The target is the carrier domain of the PKS-NRPS hybrid synthetase swnK from Metarhizium robertsii.

Target sequence: QPTSELEQRIQAIWSDILGHDRFGIEDNFFRIGGDSVRIIRMQAALEKQLHRPVPTPKLFEHYTIKALAAYLAGTG

Starting nanobody (VHH), numbered sequentially along the chain: QVQLVETGGGLVQPGGSLRLSCTASGFDQEMLRWYWVRQAPGKGLEWLSEIITPLVYDSYADSVKGRFTISRDNAKNTLYLQMNSLQPDDTAVYFCAKARLLAFKDGRNQVYWGQGTQVTVSS

Computed backbone of the complex, before any changes:
Amino acid sequence: QPTSELEQRIQAIWSDILGHDRFGIEDNFFRIGGDSVRIIRMQAALEKQLHRPVPTPKLFEHYTIKALAAYLAGTG
Amino acid sequence: QVQLVETGGGLVQPGGSLRLSCTASGFDQEMLRWYWVRQAPGKGLEWLSEIITPLVYDSYADSVKGRFTISRDNAKNTLYLQMNSLQPDDTAVYFCAKARLLAFKDGRNQVYWGQGTQVTVSS
Repeated sequence: QPTSELEQRIQAIWSDILGHDRFGIEDNFFRIGGDSVRIIRMQAALEKQLHRPVPTPKLFEHYTIKALAAYLAGTG
Repeated sequence: QVQLVETGGGLVQPGGSLRLSCTASGFDQEMLRWYWVRQAPGKGLEWLSEIITPLVYDSYADSVKGRFTISRDNAKNTLYLQMNSLQPDDTAVYFCAKARLLAFKDGRNQVYWGQGTQVTVSS
């Protein structure tokens, strides 16, 4: 189970983008169907839901739900 | 060698239509994801639509749903984007892109990009 509201939001976004929900918060986005175009799609979804900018390089750097949520929570 | 070439851009009045084409060469005819992406002046890239060949699957960004239609002609190895009800906000360089579904060992999937075609919506 996702342990935070941010993890839950990211999980929903990933399910929509990837077209499936067979992954956990420690799975690598790029090993479960992600690619650089799907990163663009994720960025747009995150910025819309969170109402703040999300730099594209950070999405490549924090490529699990857990890591991305921690990054977003730390930058407030 | 992989090449994607977009054509069909141009100037159109608000409310008008254009059909973009993307012709691919140098591919192995594997199961592929195809994308349309655009970049408006001074803005980042915006995903618009995708289709997975040879499956019958497509998906659209909310900003274009109901106005744009992605399709593919397998005999011509060509991807299309039919754009209707165009507005000034649709002005951008439009790119097609293509990804193999095979995972790389390092977890990255290679994406191939076209050079883009300019669409300008202006009265």

All structures here are predictions, and every verdict on binding is computed from them rather than measured.

The first candidate changes valine 111 to alanine in the binder's CDR3 loop. Judged against the starting design, the predicted effect on binding is a reduction. Val111 rests against the target's Asp35 and Val37, whereas the alanine variant cannot be placed on the target with confidence. Alanine is two carbons smaller and probably leaves that packing incomplete, so valine stays.

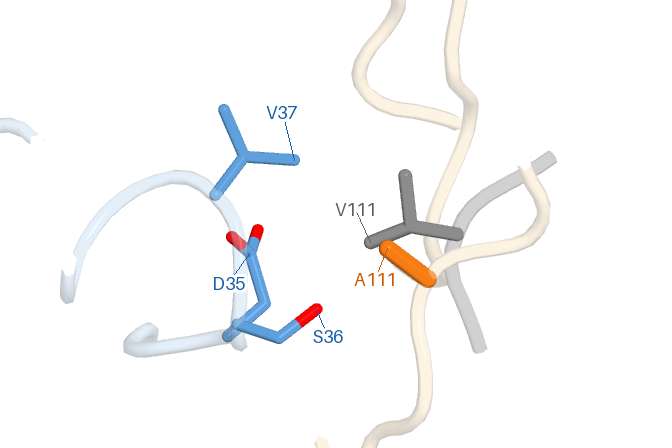
Valine 111 to alanine, with the old side chain in gray, the new one in orange and the target's Asp35, Ser36 and Val37 in blue. In every panel, a dashed line is a polar contact in that particular model; the text goes by what most predictions agree on, which may be fewer bonds.

Consider phenylalanine 104 to tyrosine, also in CDR3. Relative to the best design so far, predicted affinity is neither raised nor lowered. Either ring only grazes the target's Arg31, and the added hydroxyl finds no partner on the target. Elsewhere, the binder's Tyr35 gains packing against the target's Arg38, without evident benefit. Phenylalanine is retained.

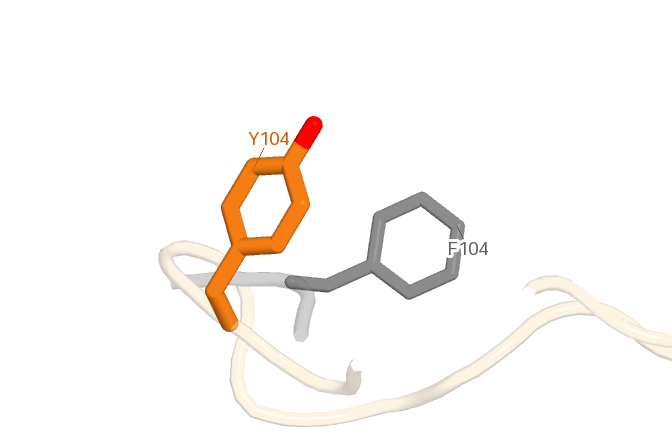
Phenylalanine 104 to tyrosine, with the old binder overlaid on the new pose and no target residue near enough to draw.

Changing glycine 107 to asparagine in CDR3 is expected to leave affinity for the target intact. Glycine makes glancing contact with the target's Phe30 and Arg31, and asparagine with Arg31 alone. The new amide forms no hydrogen bond across the interface, and the substitution is not carried forward.

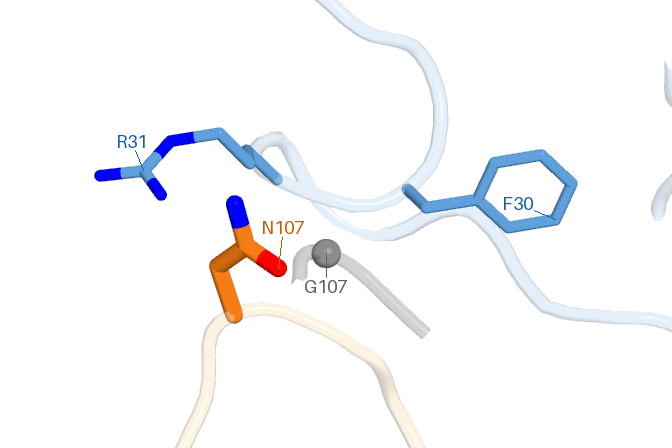
Glycine 107 to asparagine, beside the target's Phe30 and Arg31.

The computed effect of changing arginine 33 to tyrosine, in CDR1, is neutral. The binder's Arg33 forms a salt bridge with the target's Asp35 and a hydrogen bond to the backbone of its Gly33, but also lies against the like-charged target residue Arg38. Tyrosine gives up both polar links, keeps the packing and hydrogen-bonds to Arg38. The new bond and the relief from repulsion plausibly offset the losses. Arginine remains.

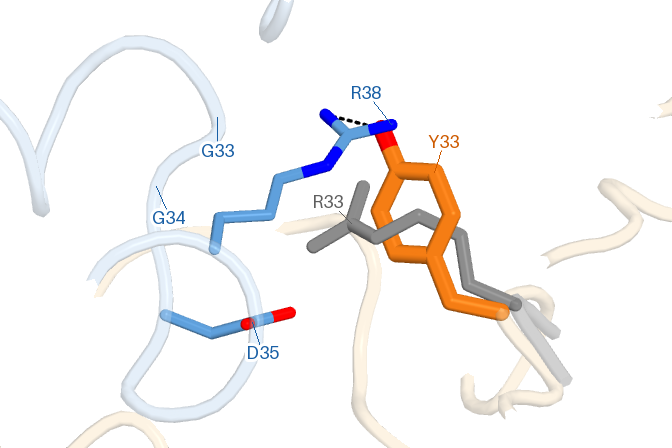
Arginine 33 to tyrosine, with the target's Gly33, Gly34, Asp35 and Arg38.

Consider tyrosine 35 to tryptophan in the binder's CDR1. Relative to the best design so far, predicted affinity is sharply lowered. Tyr35 hydrogen-bonds to the target's Asp35 and packs against both that residue and Val37. With tryptophan, no reliable binding arrangement emerges. Its larger ring system lacks the hydroxyl, which suggests that being aromatic is not enough here. Tyrosine is kept.

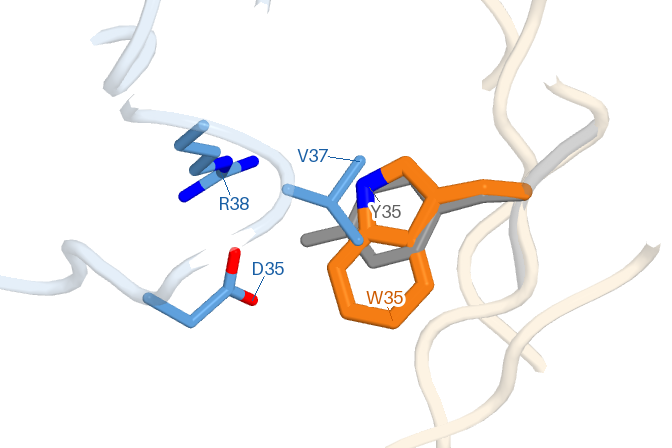
Tyrosine 35 to tryptophan, overlaid on the earlier pose with the target's Asp35, Val37 and Arg38.

Changing tyrosine 35 to arginine in the binder is expected to lower affinity greatly. In principle arginine could pair with the target's Asp35, but the modelled complex is too uncertain to show contacts. A flexible, charged chain probably cannot reproduce the ring's fit against Asp35 and Val37, and the target's nearby Arg38 may repel it. The candidate is set aside.

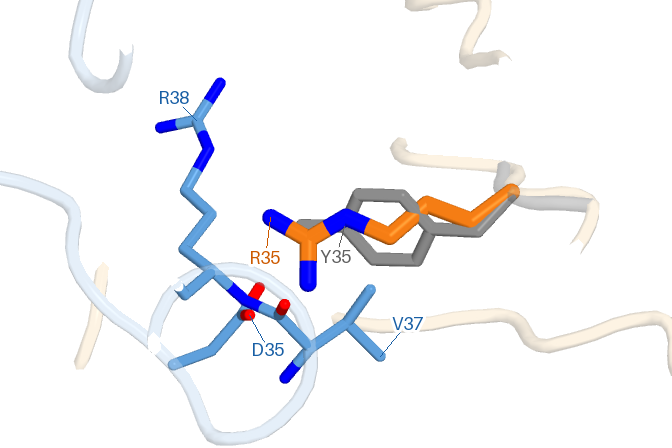
Tyrosine 35 to arginine, placed on the earlier pose beside the target's Asp35, Val37 and Arg38.

Judged against the best design so far, the predicted effect of tyrosine 35 to serine is a reduction in binding, though a less severe one than with tryptophan or arginine. Again there is no dependable pose. Serine has a hydroxyl, but is probably too short to hold it where tyrosine does or to cover the target's Val37. Tyrosine stays.

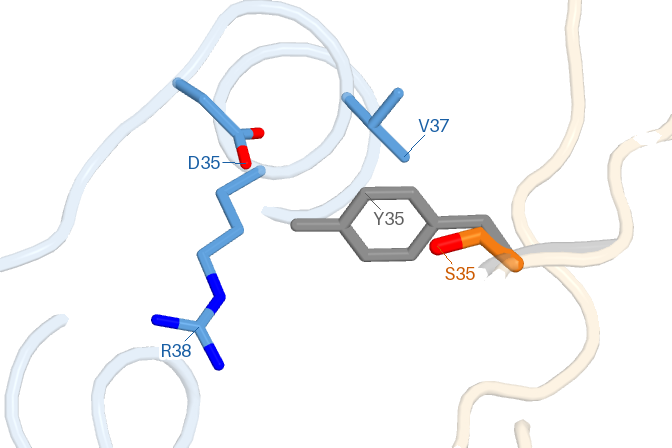
Tyrosine 35 to serine, superimposed on the earlier pose with the target's Asp35, Val37 and Arg38.

Consider aspartate 106 to tyrosine in CDR3. The binder's modelled affinity is essentially unchanged. Although aspartate is opposite in charge to the target's Arg31, it only brushes that residue and forms no salt bridge, so there seems little to lose. Tyrosine makes equally faint contact and is not adopted.

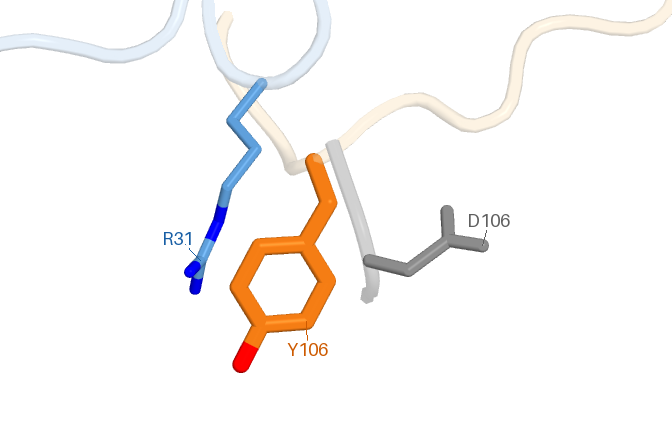
Aspartate 106 to tyrosine near the target's Arg31, with the old binder overlaid on the new pose.

Changing tyrosine 35 to lysine in the binder is expected to weaken binding severely. The variant has no trustworthy placement on the target. As with arginine, a positive charge appears to be a poor exchange for a ring that lies against the target's Asp35 and Val37 while holding a hydrogen bond in position. Lysine is rejected.

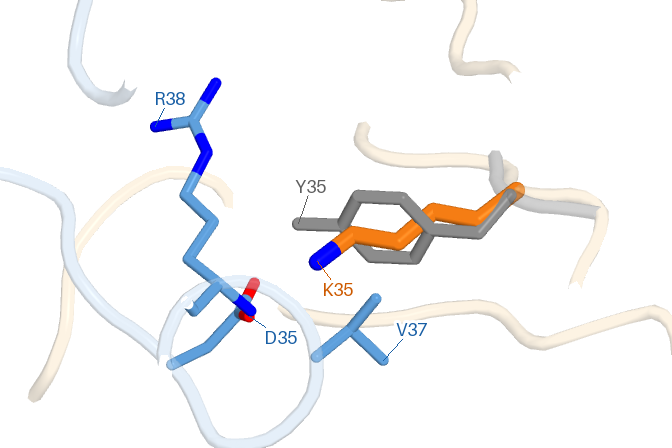
Tyrosine 35 to lysine, set on the earlier pose with the target's Asp35, Val37 and Arg38.

The effect of glycine 107 to valine on predicted binding is neutral. Where this CDR3 glycine skims the target's Phe30 and Arg31, valine packs against Phe30. A nonpolar side chain suits an aromatic neighbour, yet the added contact brings no clear advantage. The starting sequence is still the best design so far.

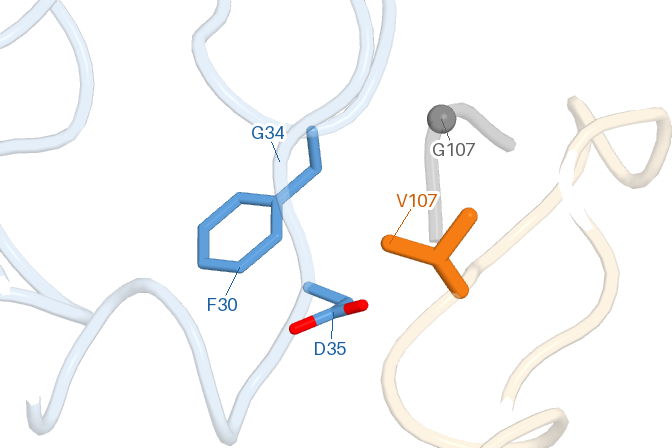
Glycine 107 to valine, with the old binder on the new pose and the target's Phe30, Gly34 and Asp35.

Consider aspartate 106 to glutamine in CDR3. Relative to the best design so far, predicted affinity is raised. Aspartate's faint contact with the target's Arg31 disappears, and glutamine makes no consistent contact of its own, so the contacts do not explain the gain. Nor does losing the negative charge suffice, since tyrosine does that too. Gln106 is carried forward.

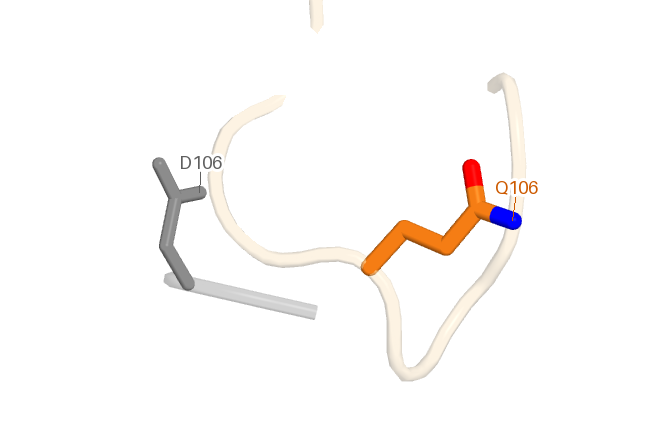
Aspartate 106 to glutamine, with the old binder on the new pose and no target residue within drawing range.

In the binder now carrying Gln106, changing tyrosine 35 to methionine is expected to lower affinity steeply. No convincing complex is obtained. Methionine offers a nonpolar surface, but has neither the flat ring nor a hydrogen-bond donor for the target's Asp35. Its lack of charge suggests that repulsion alone cannot account for the losses at this position. Tyr35 is retained.

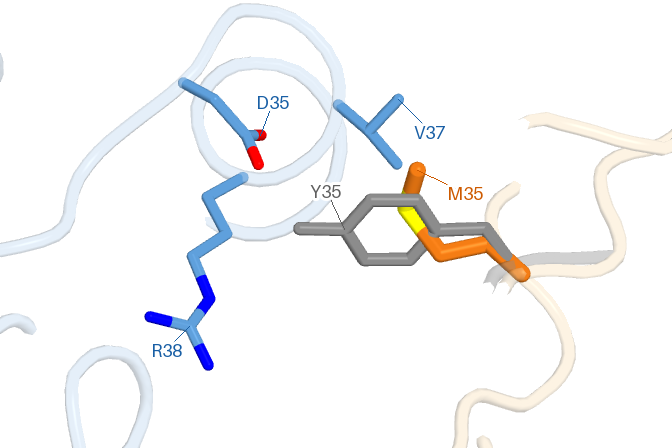
Tyrosine 35 to methionine, overlaid on the earlier pose with the target's Asp35, Val37 and Arg38.

The predicted effect of tyrosine 57 to histidine in CDR2, judged against the best design so far, is an improvement in binding. Neither side chain stays in contact with the target, which leaves the cause unexplained. His57 joins Gln106 in the design.

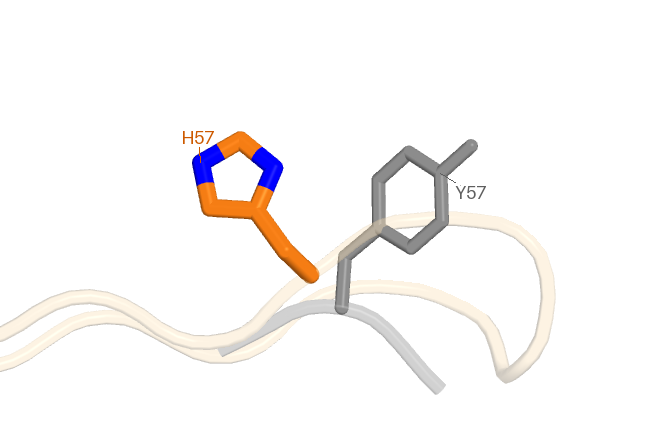
Tyrosine 57 to histidine, with no target residue close enough to show.

Consider isoleucine 52 to glutamate, also in CDR2. The binder's computed affinity rises above that of the best design so far. Isoleucine scarcely reaches the target's Arg38, whereas glutamate forms a salt bridge with it. That arginine already pairs with the binder's Glu50, and its broad guanidinium group can engage more than one carboxylate. The added charge pairing is the likely source of the gain, and Glu52 is kept.

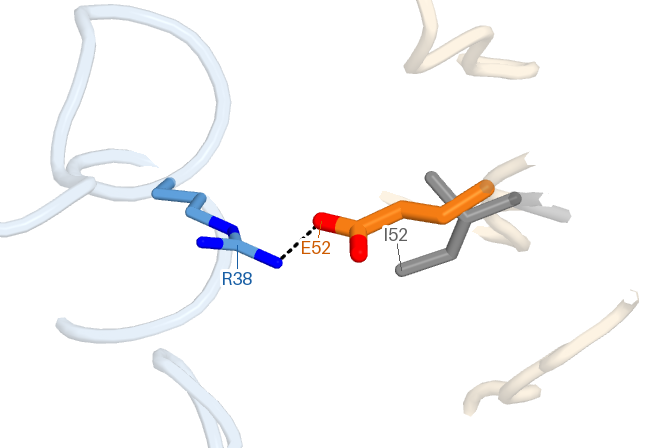
Isoleucine 52 to glutamate, beside the target's Arg38.

With Glu52, His57 and Gln106 in place, changing tyrosine 35 to arginine in the binder is expected to reduce affinity drastically. By now the tyrosine packs against the target's Arg38 as well as Asp35 and Val37, and still hydrogen-bonds to Asp35. The arginine variant again lacks a credible pose. Gains elsewhere apparently cannot make up for losing this ring, so it stays.

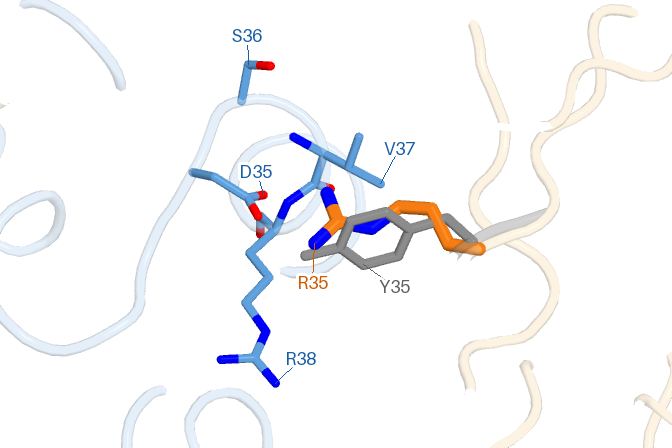
Tyrosine 35 to arginine, placed on the earlier pose with the target's Asp35, Ser36, Val37 and Arg38.

The modelled effect of lysine 105 to glutamate, in CDR3, is neutral. Lysine lightly touches the target's Arg31, so reversing its charge might seem useful, but glutamate makes no lasting contact with the target. The binder's Arg33 regains its hydrogen bond to the backbone of the target's Gly33, with no clear overall benefit. Lysine is kept.

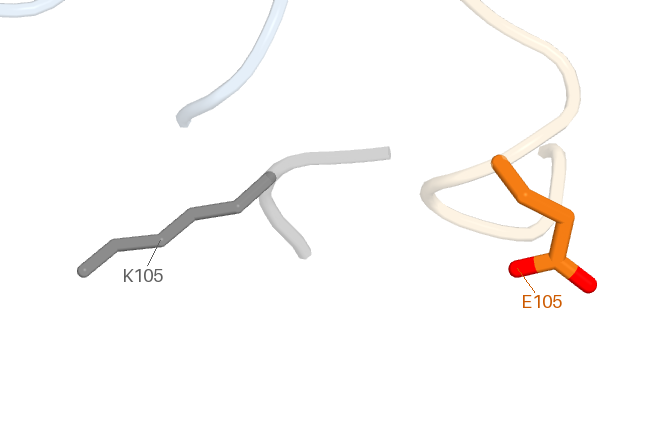
Lysine 105 to glutamate, with the old binder on the new pose and no target residue near enough to draw.

The best design overall combines aspartate 106 to glutamine, tyrosine 57 to histidine and isoleucine 52 to glutamate. It is predicted to bind far better than the starting nanobody, and its interface is modelled with moderate confidence.

Final sequence: QVQLVETGGGLVQPGGSLRLSCTASGFDQEMLRWYWVRQAPGKGLEWLSEIETPLVHDSYADSVKGRFTISRDNAKNTLYLQMNSLQPDDTAVYFCAKARLLAFKQGRNQVYWGQGTQVTVSS

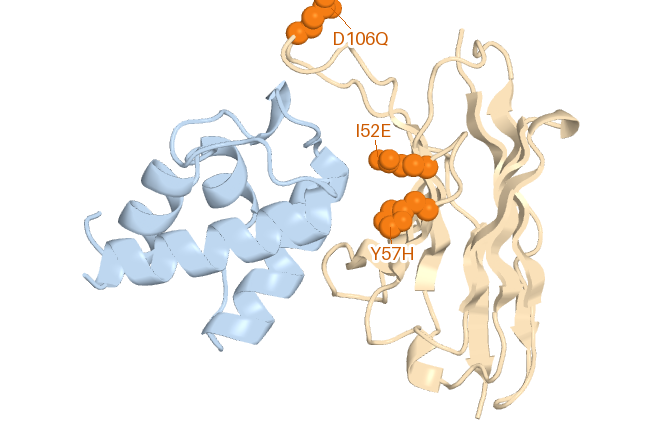
The whole final complex, with the target in pale blue, the binder in pale orange and the side chains that differ from the start as orange spheres.

Against this target, the predictions favor a binder that covers the patch around Asp35 and Val37 and meets the nearby basic residues with acidic ones. The clearest preference is for tyrosine at binder position 35, probably because it supplies both a fitting ring and a well-placed hydroxyl. Valine is preferred to alanine at position 111, where it also lies against the target's Asp35. Position 33 accepts arginine or tyrosine, each with its own polar partners.

The binder's Glu50 forms salt bridges with the target's Arg38 and Arg41, Glu52 with Arg38, and framework Asp62 with Lys48. Large nonpolar framework residues add packing against the target's helical surface: Leu45 on Ile40, Trp47 on Arg41, and Trp113 on Val37 and Ile40. Of these acidic and nonpolar positions, only 52 is tested by substitution, so the case for the others rests on modelled contacts.

The predictions also favor His57 and Gln106 in the binder, for reasons the contacts do not reveal, and are indifferent to the substitutions tried at 104, 105 and 107. They argue against trimming Val111 and, most strongly, against exchanging Tyr35 for a bulkier, shorter, flexible or positively charged side chain.